A surface that mixes glutamates with hydrophobic side chains poses a chemical dilemma: a binder must cover the nonpolar patches without stripping water from carboxylates for which it has no partner. This site on a YpoC family protein presented such a surface, spread across helices and an acidic loop.

Target sequence: MIAVNKQLISQQAVDEWYVNWNALREQIHAAHEARNGQAEPFMHQGIEHFLQFLMIASEVEGYDTQASYELLPLNGGERLAFIRANPAQYASYRQLDELYKETKKRCARLRLQI

Starting antibody Fv: VH: QVQLVQSGAEVKKPGASVKVSCKASGYSFTGISLHWVRQAPGQGLEYMGWIFSVSGKTNYAQKFQGRVTMTRDTSISTVYMEVRRLRSDDTAVYYCATLYTSNPVWGQGTLVTVSS VL: DIVMTQSPSSLSASVGDRVTITCRASQNIEDFLHWYQHEPGKAPKLLIYAAKYLQGGVTSRFSGSGSGTDFTLTISTLQPEDFATYYCLQPLKSPFTFGGGTKVDIK

Co-folded model of the target and the binder:
């Protein structure tokens, strides 16, 4: 289990991270409604933004798909693998949004643990 | 806009040390990692390791363990990479880089020449 | 360490040729594979990320394919500015590793 550094998941840091996701999410949603093929590039940005936060908060470089991360919610690794394999699908967009929501909540819980 | 500016070229003798700086500008220095990559004459790119700017946590490729030290000074947004006990095969251009795909920034490179 | 094996190590080609460069990983790296262009005297330039996505500002003559262990960079119609050395990089597992490079020379 790769541990989180709790000093790096402050409410302010998580809120700033999540605001940036909301901006990407609006672009992804608009791309799916327009059916213009632009959802996939924005999805990749959203995945990279998620993985960068995970790596920074865990103080490691390189996303090890065989590792367990304290920061990831339940089945987070498997869910990321599906999303990364299918970035153009509407289902992957919805799952990435859920992963962001769950990770934000998980950061709040981890901050309260001693 | 992120920019990485490295210190100037250096000439060293075998057995000496060299310390290359990499100054980050145009963004928050917090929450990034900086990677070091070198290229010897006639050779490919060689990955050396990384440092997290805030914590100073490092990871070195095995070849460089024990001879390379990376440090930072957050007050001036600068990372340092030091190679000790220099050998002639340490002659190379040394780069610092972010390696993010959304903001792929490289320093201009620092030539280190090791000659007797 | 994950070993990245690149081939060919060098090639000669004419302007207008289709060029194919391969990279093989010693273990499954999924799509964690980047392609760089490197010209002497300049910093490396990211061309393709995550095996297949074109970096912003890069000409569509470049394309990438593959997943798992076998990856390909293709230049559809070689131009004079494309004579450089090309490297793959795996950013999955630390330490990150580069392929040995492919030098593309003018014939």
């Amino acid at each position: 289990m790769i541990a989180v550094n709790k000093q790096l998941i402050s409410q302010q840091a998580v809120d700033e991270w999540y605001v940036n996701w909301n901006a990407l999410r609006e672009q992804i949603h608009a791309a799916h409604e327009a059916r213009n093929g632009q959802a996939e590039p924005f999805m990749h940005q959203g995945i990279e933004h998620f993985l960068q936060f995970l790596m920074i908060a865990s103080e490691v470089e390189g996303y090890d798909t065989q590792a367990s991360y304290e920061l990831l919610p339940l089945n987070g690794g498997e869910r990321l693998a599906f999303i990364r394999a299918n970035p153009a699908q509407y289902a992957s967009y919805r799952q990435l949004d859920e992963l962001y929501k769950e990770t934000k909540k998980r950061c709040a819980r981890l901050r309260l643990q001693i | 806009q992120v920019q990485l500016v490295q210190s100037g070229a250096e000439v060293k003798k075998p057995g000496a040390s060299v310390k290359v700086s990499c100054k980050a500008s145009g963004y928050s220095f917090t929450g990034i990692s900086l990677h070091w990559v070198r290229q010897a004459p006639g050779q490919g790119l060689e990955y050396m390791g990384w440092i997290f700017s805030v914590s100073g946590k490092t990871n070195y490729a095995q070849k460089f363990q024990g001879r390379v030290t990376m440090t930072r000074d957050t007050s001036i947004s600068t990372v340092y990479m030091e190679v000790r006990r220099l050998r002639s095969d340490d002659t190379a251009v040394y780069y610092c880089a972010t390696l993010y795909t959304s903001n792929p920034v490289w320093g201009q490179g620092t030539l280190v020449t090791v000659s007797s | 360490d994950i070993v990245m094996t690149q081939s060919p190590s060098s090639l000669s080609a004419s302007v207008g040729d289709r060029v194919t460069i391969t990279c093989r990983a010693s273990q499954n790296i999924e799509d964690f594979l980047h392609w760089y262009q490197h010209e002497p005297g300049k910093a490396p330039k990211l061309l393709i990320y995550a095996a297949k996505y074109l970096q912003g500002g890069v000409t569509s003559r470049f394309s990438g394919s593959g997943s798992g262990t076998d990856f390909t960079l293709t230049i559809s119609t070689l131009q004079p500015e494309d004579f450089a050395t090309y490297y793959c990089l795996q950013p999955l597992k630390s330490p990150f590793t580069f392929g040995g490079g492919t030098k593309v020379d003018i014939k």

All structures and outcomes here were computed rather than measured, so every effect on binding is a prediction. Binder residues are marked HC (heavy chain) or LC (light chain), and unmarked residues belong to the target. Numbering is sequential along each chain and follows no antibody scheme. Each mutant was built on, and compared with, the working design, meaning the best design up to that point.

## Mutant 1: HC Y100F

HC Y100, in CDR-H3, rested against Q52 on a target helix. Removing its hydroxyl with HC Y100F rendered the binder far less potent in predicted binding. No reliable pose emerged, and the original contact did not explain so large a loss.

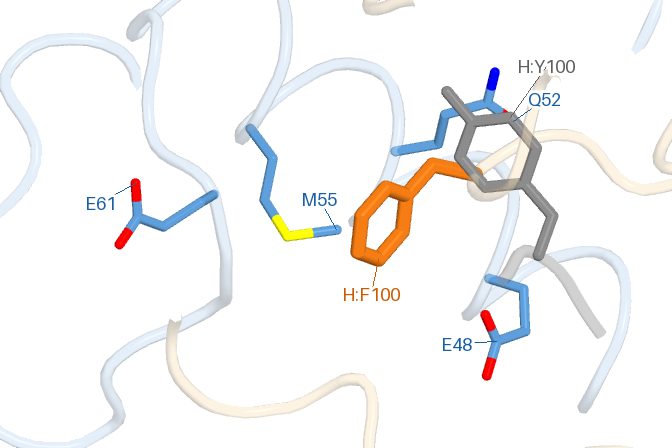
HC Y100F is shown near E48, Q52, M55 and E61, with the old side chain gray, the new one orange and target residues blue. Dashes in these pictures mark polar contacts in a single prediction; a bond that most other predictions lack is treated as absent in the text.

## Mutant 2: HC S33N

HC S33, in CDR-H1, lay against E61 of the acidic loop and hydrogen-bonded to it. HC S33N gave a worse predicted binder. The asparagine only grazed I56 and V60. HC F52 exchanged E61 for L8, while LC S94 settled against E61. Losing the serine's hydrogen bond with little in return probably accounted for the decline.

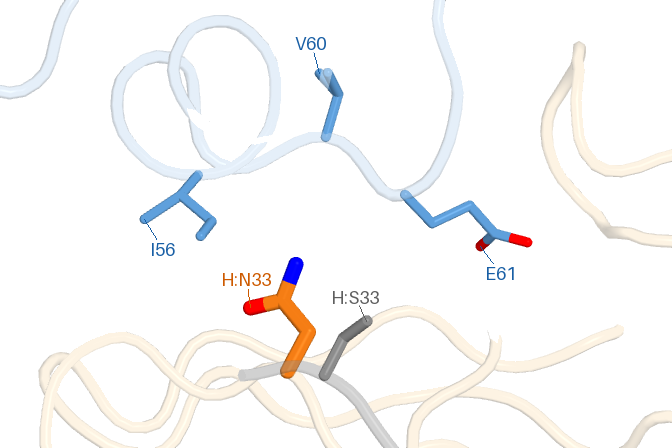
HC S33N is shown with I56, V60 and E61.

## Mutant 3: LC F96S

The change was LC F96S, which removed a CDR-L3 ring lying against E61 and G62. The modeled hold on the target became much looser. The binder could not be placed with confidence, plausibly because serine was too small to support this stretch of the loop.

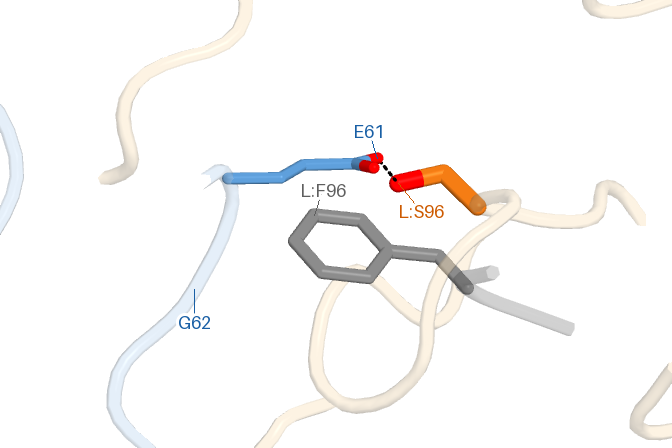
LC F96S is shown beside E61 and G62.

## Mutant 4: HC S33D

HC S33D put a carboxylate in place of the serine that hydrogen-bonded to E61. For this mutant, predicted affinity fell sharply relative to the working design. No dependable complex was obtained, and repulsion between the aspartate and E61 was a likely cause.

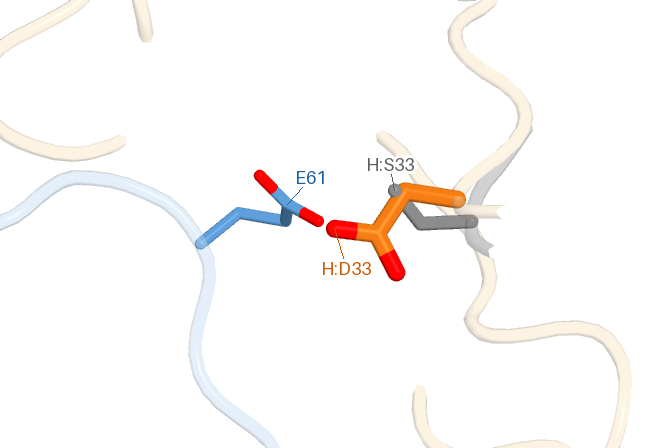
HC S33D is overlaid on the earlier pose beside E61.

## Mutant 5: HC S102H + LC S94N

HC S102 only brushed Q52, and LC S94 made similarly faint contact with E61. HC S102H + LC S94N strongly disfavored binding in the model. The binder shifted, leaving the histidine just touching Q45 and the asparagine against E61 with a backbone-to-backbone hydrogen bond. The light chain gained bonds to H44 and E48, but HC S33 lost its bond to E61, HC W50 its packing on E61, and HC F52 its packing on E59. These losses may have outweighed the gains, though neither mutation could be blamed alone.

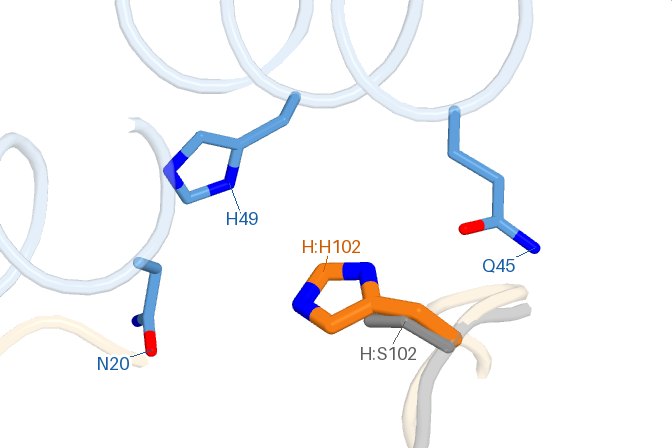
HC S102H is shown with N20, Q45 and H49, the old binder overlaid on the new pose.

## Mutant 6: HC F52Y + HC S55R

In CDR-H2, HC F52 covered I56, E59, V60 and E61, and HC S55 hydrogen-bonded to E59. HC F52Y + HC S55R was predicted to render the binder much less potent. Its placement was uncertain. Although arginine can pair with glutamate, the added bulk at either position may have crowded the loop.

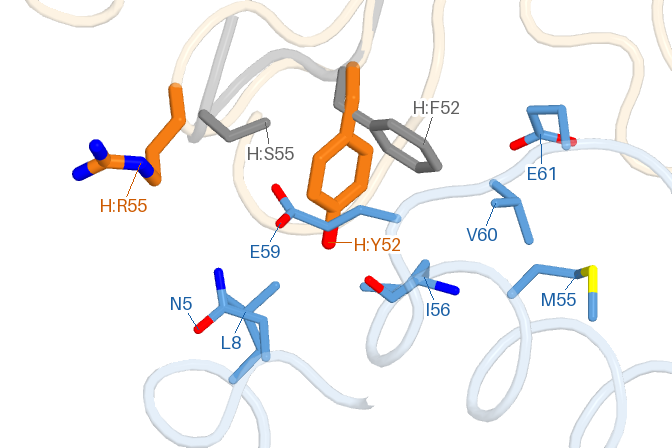
HC F52Y + HC S55R is overlaid on the earlier pose near L8, I56, E59, V60 and E61.

## Mutant 7: HC S33Y + HC V54I

HC S33 bonded to E61, whereas HC V54 had no consistent target partner. HC S33Y + HC V54I gave a better predicted binder, which became the working design.

The tyrosine lay across M55, I56, E59, V60 and E61 and hydrogen-bonded to the backbone of M55 and V60. HC I54 and HC F52 both reached L8, although HC F52 left E61. HC H35 now supplied a hydrogen bond to E61, and HC Y100 gained contact with M55. The pair probably helped by covering more nonpolar surface while keeping E61 partnered, but their separate shares were not resolved.

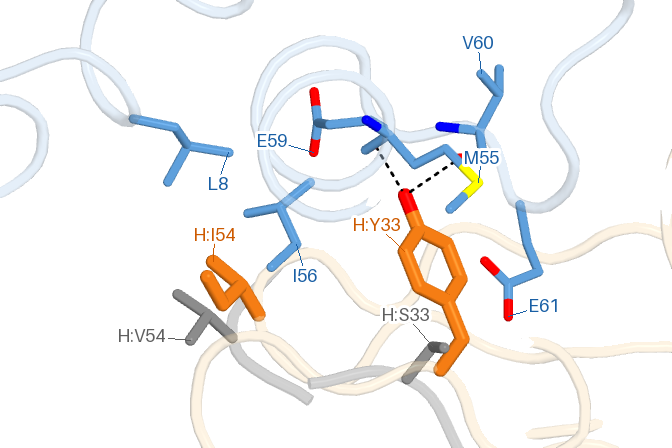
HC S33Y + HC V54I is shown with L8, M55, I56, E59, V60 and E61.

## Mutant 8: HC F52R

The change was HC F52R, replacing the ring that now touched L8, I56 and E59. Its computed effect was a far looser hold. No credible pose was found, suggesting that a flexible, charged side chain was a poor substitute beside the nonpolar L8 and I56.

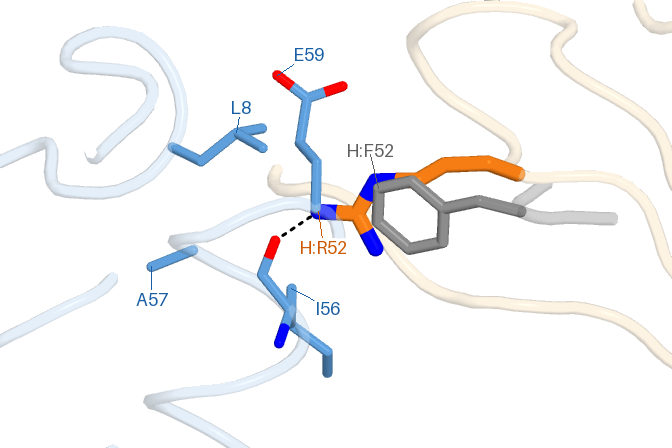
HC F52R is shown among L8, I56, A57 and E59.

## Mutant 9: HC Y33E + HC F52E

HC Y33 spanned M55, I56 and the loop from E59 to E61, while HC F52 met L8, I56 and E59. For HC Y33E + HC F52E, expected affinity dropped steeply. The model settled on no clear arrangement, presumably because the pair both removed aromatic packing and brought negative charge toward E59 and E61.

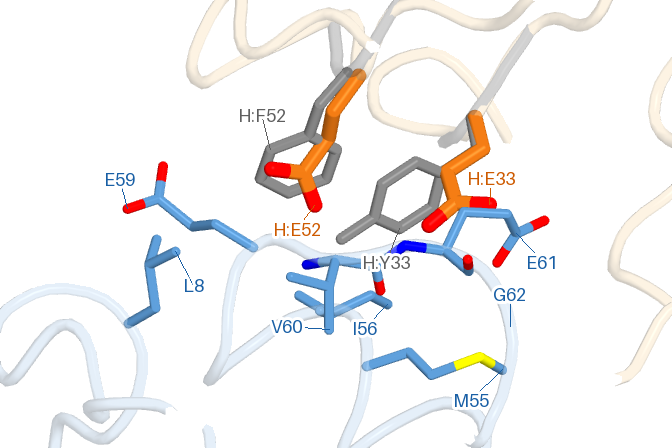
HC Y33E + HC F52E is overlaid on the earlier pose near L8, M55, I56, E59 and E61.

## Mutant 10: HC S102Y + LC F32L

In the working design, HC S102 bonded to E48 through both side chain and backbone, and LC F32 sat against L51, Y63 and R84. HC S102Y + LC F32L heavily disfavored predicted binding. In a shifted pose, the new tyrosine kept the backbone bond and reached N20 and L24, but the leucine made no lasting contact. HC Y33 lost its contacts with M55 and E59. A bulkier CDR-H3, the missing light-chain ring, or both could have displaced the binder.

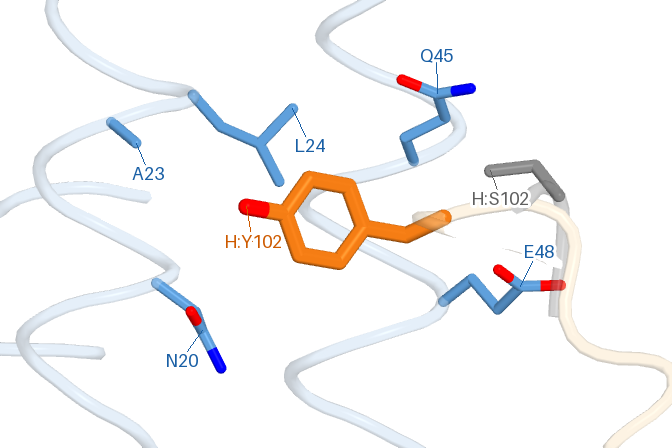
HC S102Y is shown with N20, L24, Q45 and E48, the old binder overlaid on the new pose.

## Mutant 11: HC Y33S + HC F52R

HC Y33 bonded to the backbone of M55 and V60, and HC F52 covered L8, I56 and E59. HC Y33S + HC F52R left the binder far less potent in the prediction. The serine regained its bond to E61. The arginine took over the tyrosine's backbone bonds, touched I56 and formed a salt bridge with E61. However, HC H35 and HC S55 lost their bonds to the loop, and HC Y100 left M55. The new polar contacts apparently could not make up for the two rings.

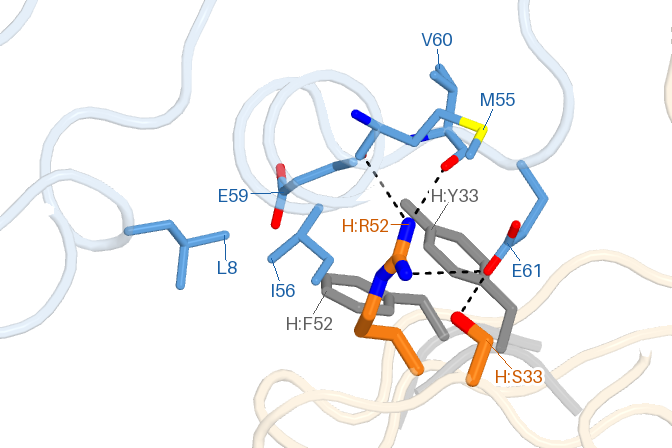
HC Y33S + HC F52R is shown with L8, M55, I56, E59, V60 and E61.

## Mutant 12: HC F52I + HC Y100F

HC F52 contacted L8, I56 and E59, and HC Y100 contacted Q52 and M55. HC F52I + HC Y100F gave a much worse modeled binder. The pose moved, with the isoleucine retaining only I56 and HC F100 only Q52, while HC Y33 slipped off M55 and E59. The branched isoleucine may have failed to fill the space left by a flat ring, although this mutant alone could not separate the two mutations.

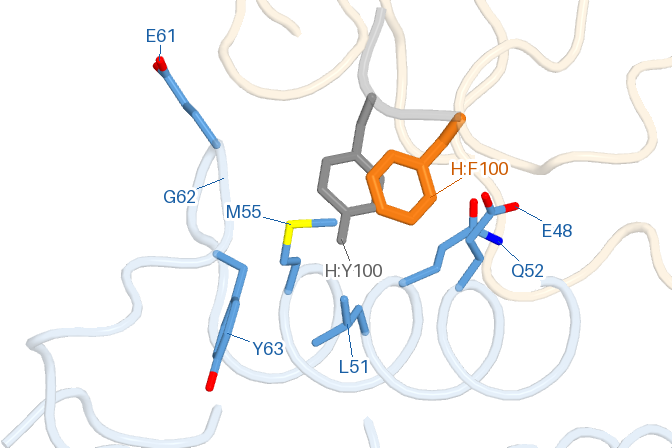
HC Y100F is shown with E48, L51, Q52, M55 and Y63.

## Mutant 13: HC F52D + LC Y53R

The change was HC F52D + LC Y53R, removing one ring from L8, I56 and E59 and another that touched H44 and hydrogen-bonded to E40. The predicted hold was far looser. No trustworthy pose remained. An aspartate near both nonpolar residues and E59 was a plausible liability, while the arginine's contribution was unknown.

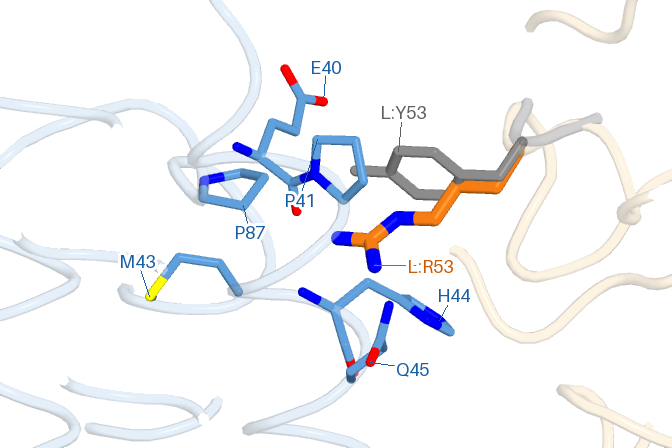
LC Y53R is overlaid on the earlier pose near E40, H44 and P87.

## Mutant 14: HC Y33L + LC L92Q

HC Y33 bridged M55, I56 and the acidic loop, and LC L92 shared a backbone hydrogen bond with Y63. For HC Y33L + LC L92Q, computed affinity fell below that of the working design. In the altered pose, HC L33 touched only E61, and LC Q92 scarcely reached G62. HC H35 lost E61, and HC W50 lost V60. Leucine's shorter reach and lack of a hydroxyl offered one explanation, and the lost bond to Y63 another.

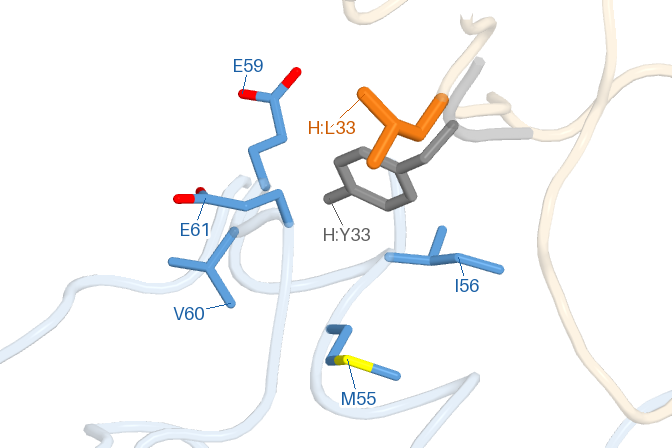
HC Y33L is shown with M55, I56, E59, V60 and E61.

## Mutant 15: HC Y100F

HC Y100 lay against both Q52 and M55 in the working design. Here HC Y100F favored predicted binding, and the mutation was carried forward. The phenylalanine kept both contacts and added L51, suggesting that a ring without a hydroxyl suited this largely nonpolar patch.

The same mutation had been strongly unfavorable in the starting design, so its benefit appeared to depend on HC S33Y + HC V54I, perhaps because that pair had seated the ring against M55. The result also pointed to HC F52I as the damaging mutation in mutant 12.

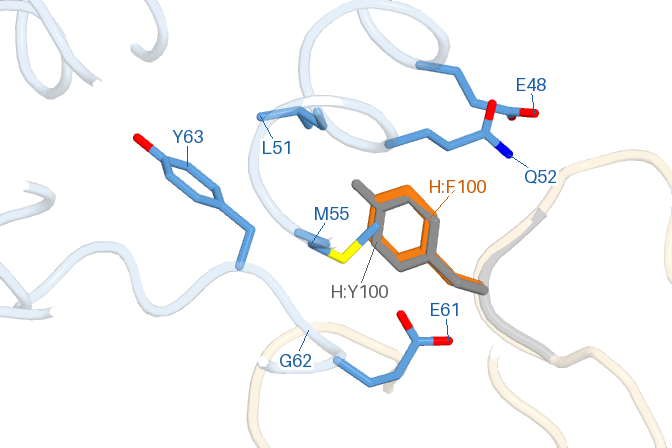
HC Y100F is shown beside E48, L51, Q52, M55 and Y63.

## Mutant 16: HC S102G + LC Y49N

HC S102 hydrogen-bonded to E48, and the framework residue LC Y49 leaned on H44. HC S102G + LC Y49N was predicted to disfavor binding strongly. The complex could not be modeled reliably. Glycine removed a hydroxyl partner for E48 and may have loosened CDR-H3, while asparagine probably covered H44 less well than a ring.

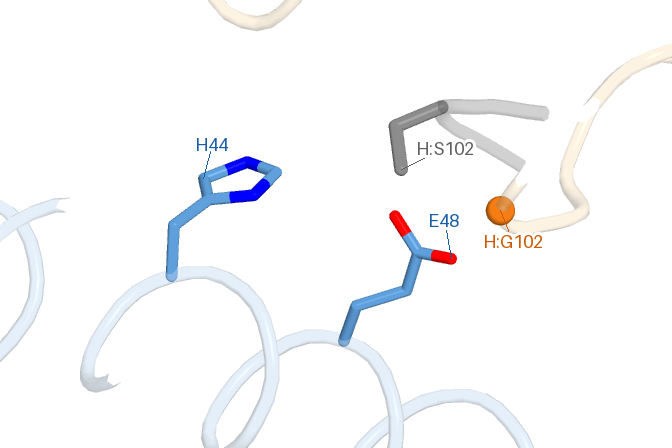
HC S102G is overlaid on the earlier pose beside H44 and E48.

## Mutant 17: LC S94N + LC F96D

LC S94 now bonded to the backbone of E61, and LC F96 supported E61 and G62. LC S94N + LC F96D gave a far worse predicted binder. It had no well-defined pose. Exchanging a ring for a negative charge beside E61 was probably costly, in keeping with the loss of that ring in mutant 3, though the asparagine may also have contributed.

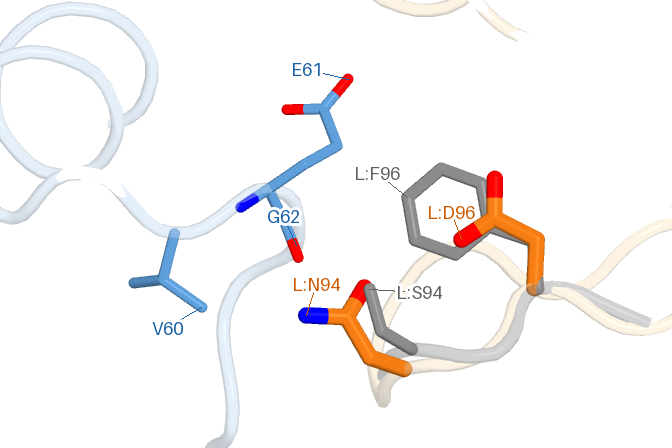
LC S94N + LC F96D is overlaid on the earlier pose near V60, E61 and G62.

## The resulting design and the target's preferences

The best design was mutant 15, carrying HC S33Y + HC V54I + HC Y100F. It was predicted to bind far better than the starting Fv, and its interface was modeled with confidence.

Final sequence: VH: QVQLVQSGAEVKKPGASVKVSCKASGYSFTGIYLHWVRQAPGQGLEYMGWIFSISGKTNYAQKFQGRVTMTRDTSISTVYMEVRRLRSDDTAVYYCATLFTSNPVWGQGTLVTVSS VL: DIVMTQSPSSLSASVGDRVTITCRASQNIEDFLHWYQHEPGKAPKLLIYAAKYLQGGVTSRFSGSGSGTDFTLTISTLQPEDFATYYCLQPLKSPFTFGGGTKVDIK

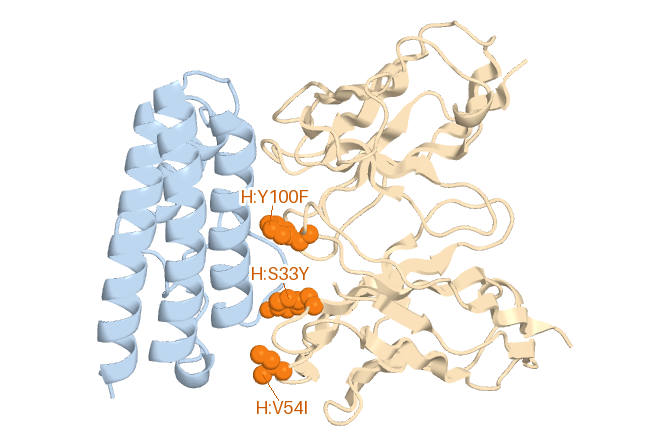
The whole final complex is shown with the target pale blue, the binder pale orange, and the side chains of HC S33Y + HC V54I + HC Y100F as orange spheres.

The predictions favored an aromatic cluster where the target's helix met its acidic loop. HC Y33 combined broad packing with hydrogen bonds to the backbone of M55 and V60, HC F52 covered L8, I56 and E59, and the aliphatic HC I54 added contact with L8. With these in place, HC position 100 preferred phenylalanine to tyrosine against L51, Q52 and M55. A further ring, LC F96, was favored against E61 and G62.

Around this cluster, the favored design gave the glutamates hydrogen-bond donors: HC H35 for E61, HC S55 for E59, and HC T101 and HC S102 for E48. HC K57, LC S94 and LC L92 bonded to the loop's backbone. LC F32 covered L51, Y63 and R84, and LC Y49 and LC Y53 covered H44, although these rings were changed only in pairs of mutations. Salt bridges from LC E30 and LC D31 to R84, and from LC K52 to E40, were modeled but never probed.

The predictions argued against acidic side chains facing E59 and E61, and against giving up the phenylalanine at HC 52 or LC 96, even for an arginine at HC 52 that complemented the loop's charge. Every pair that replaced HC S102 also fared poorly, as did every mutant that gained contacts by shifting the pose. Overall, they favored adding nonpolar coverage while keeping the carboxylates partnered, and retesting a rejected mutation once its surroundings had changed.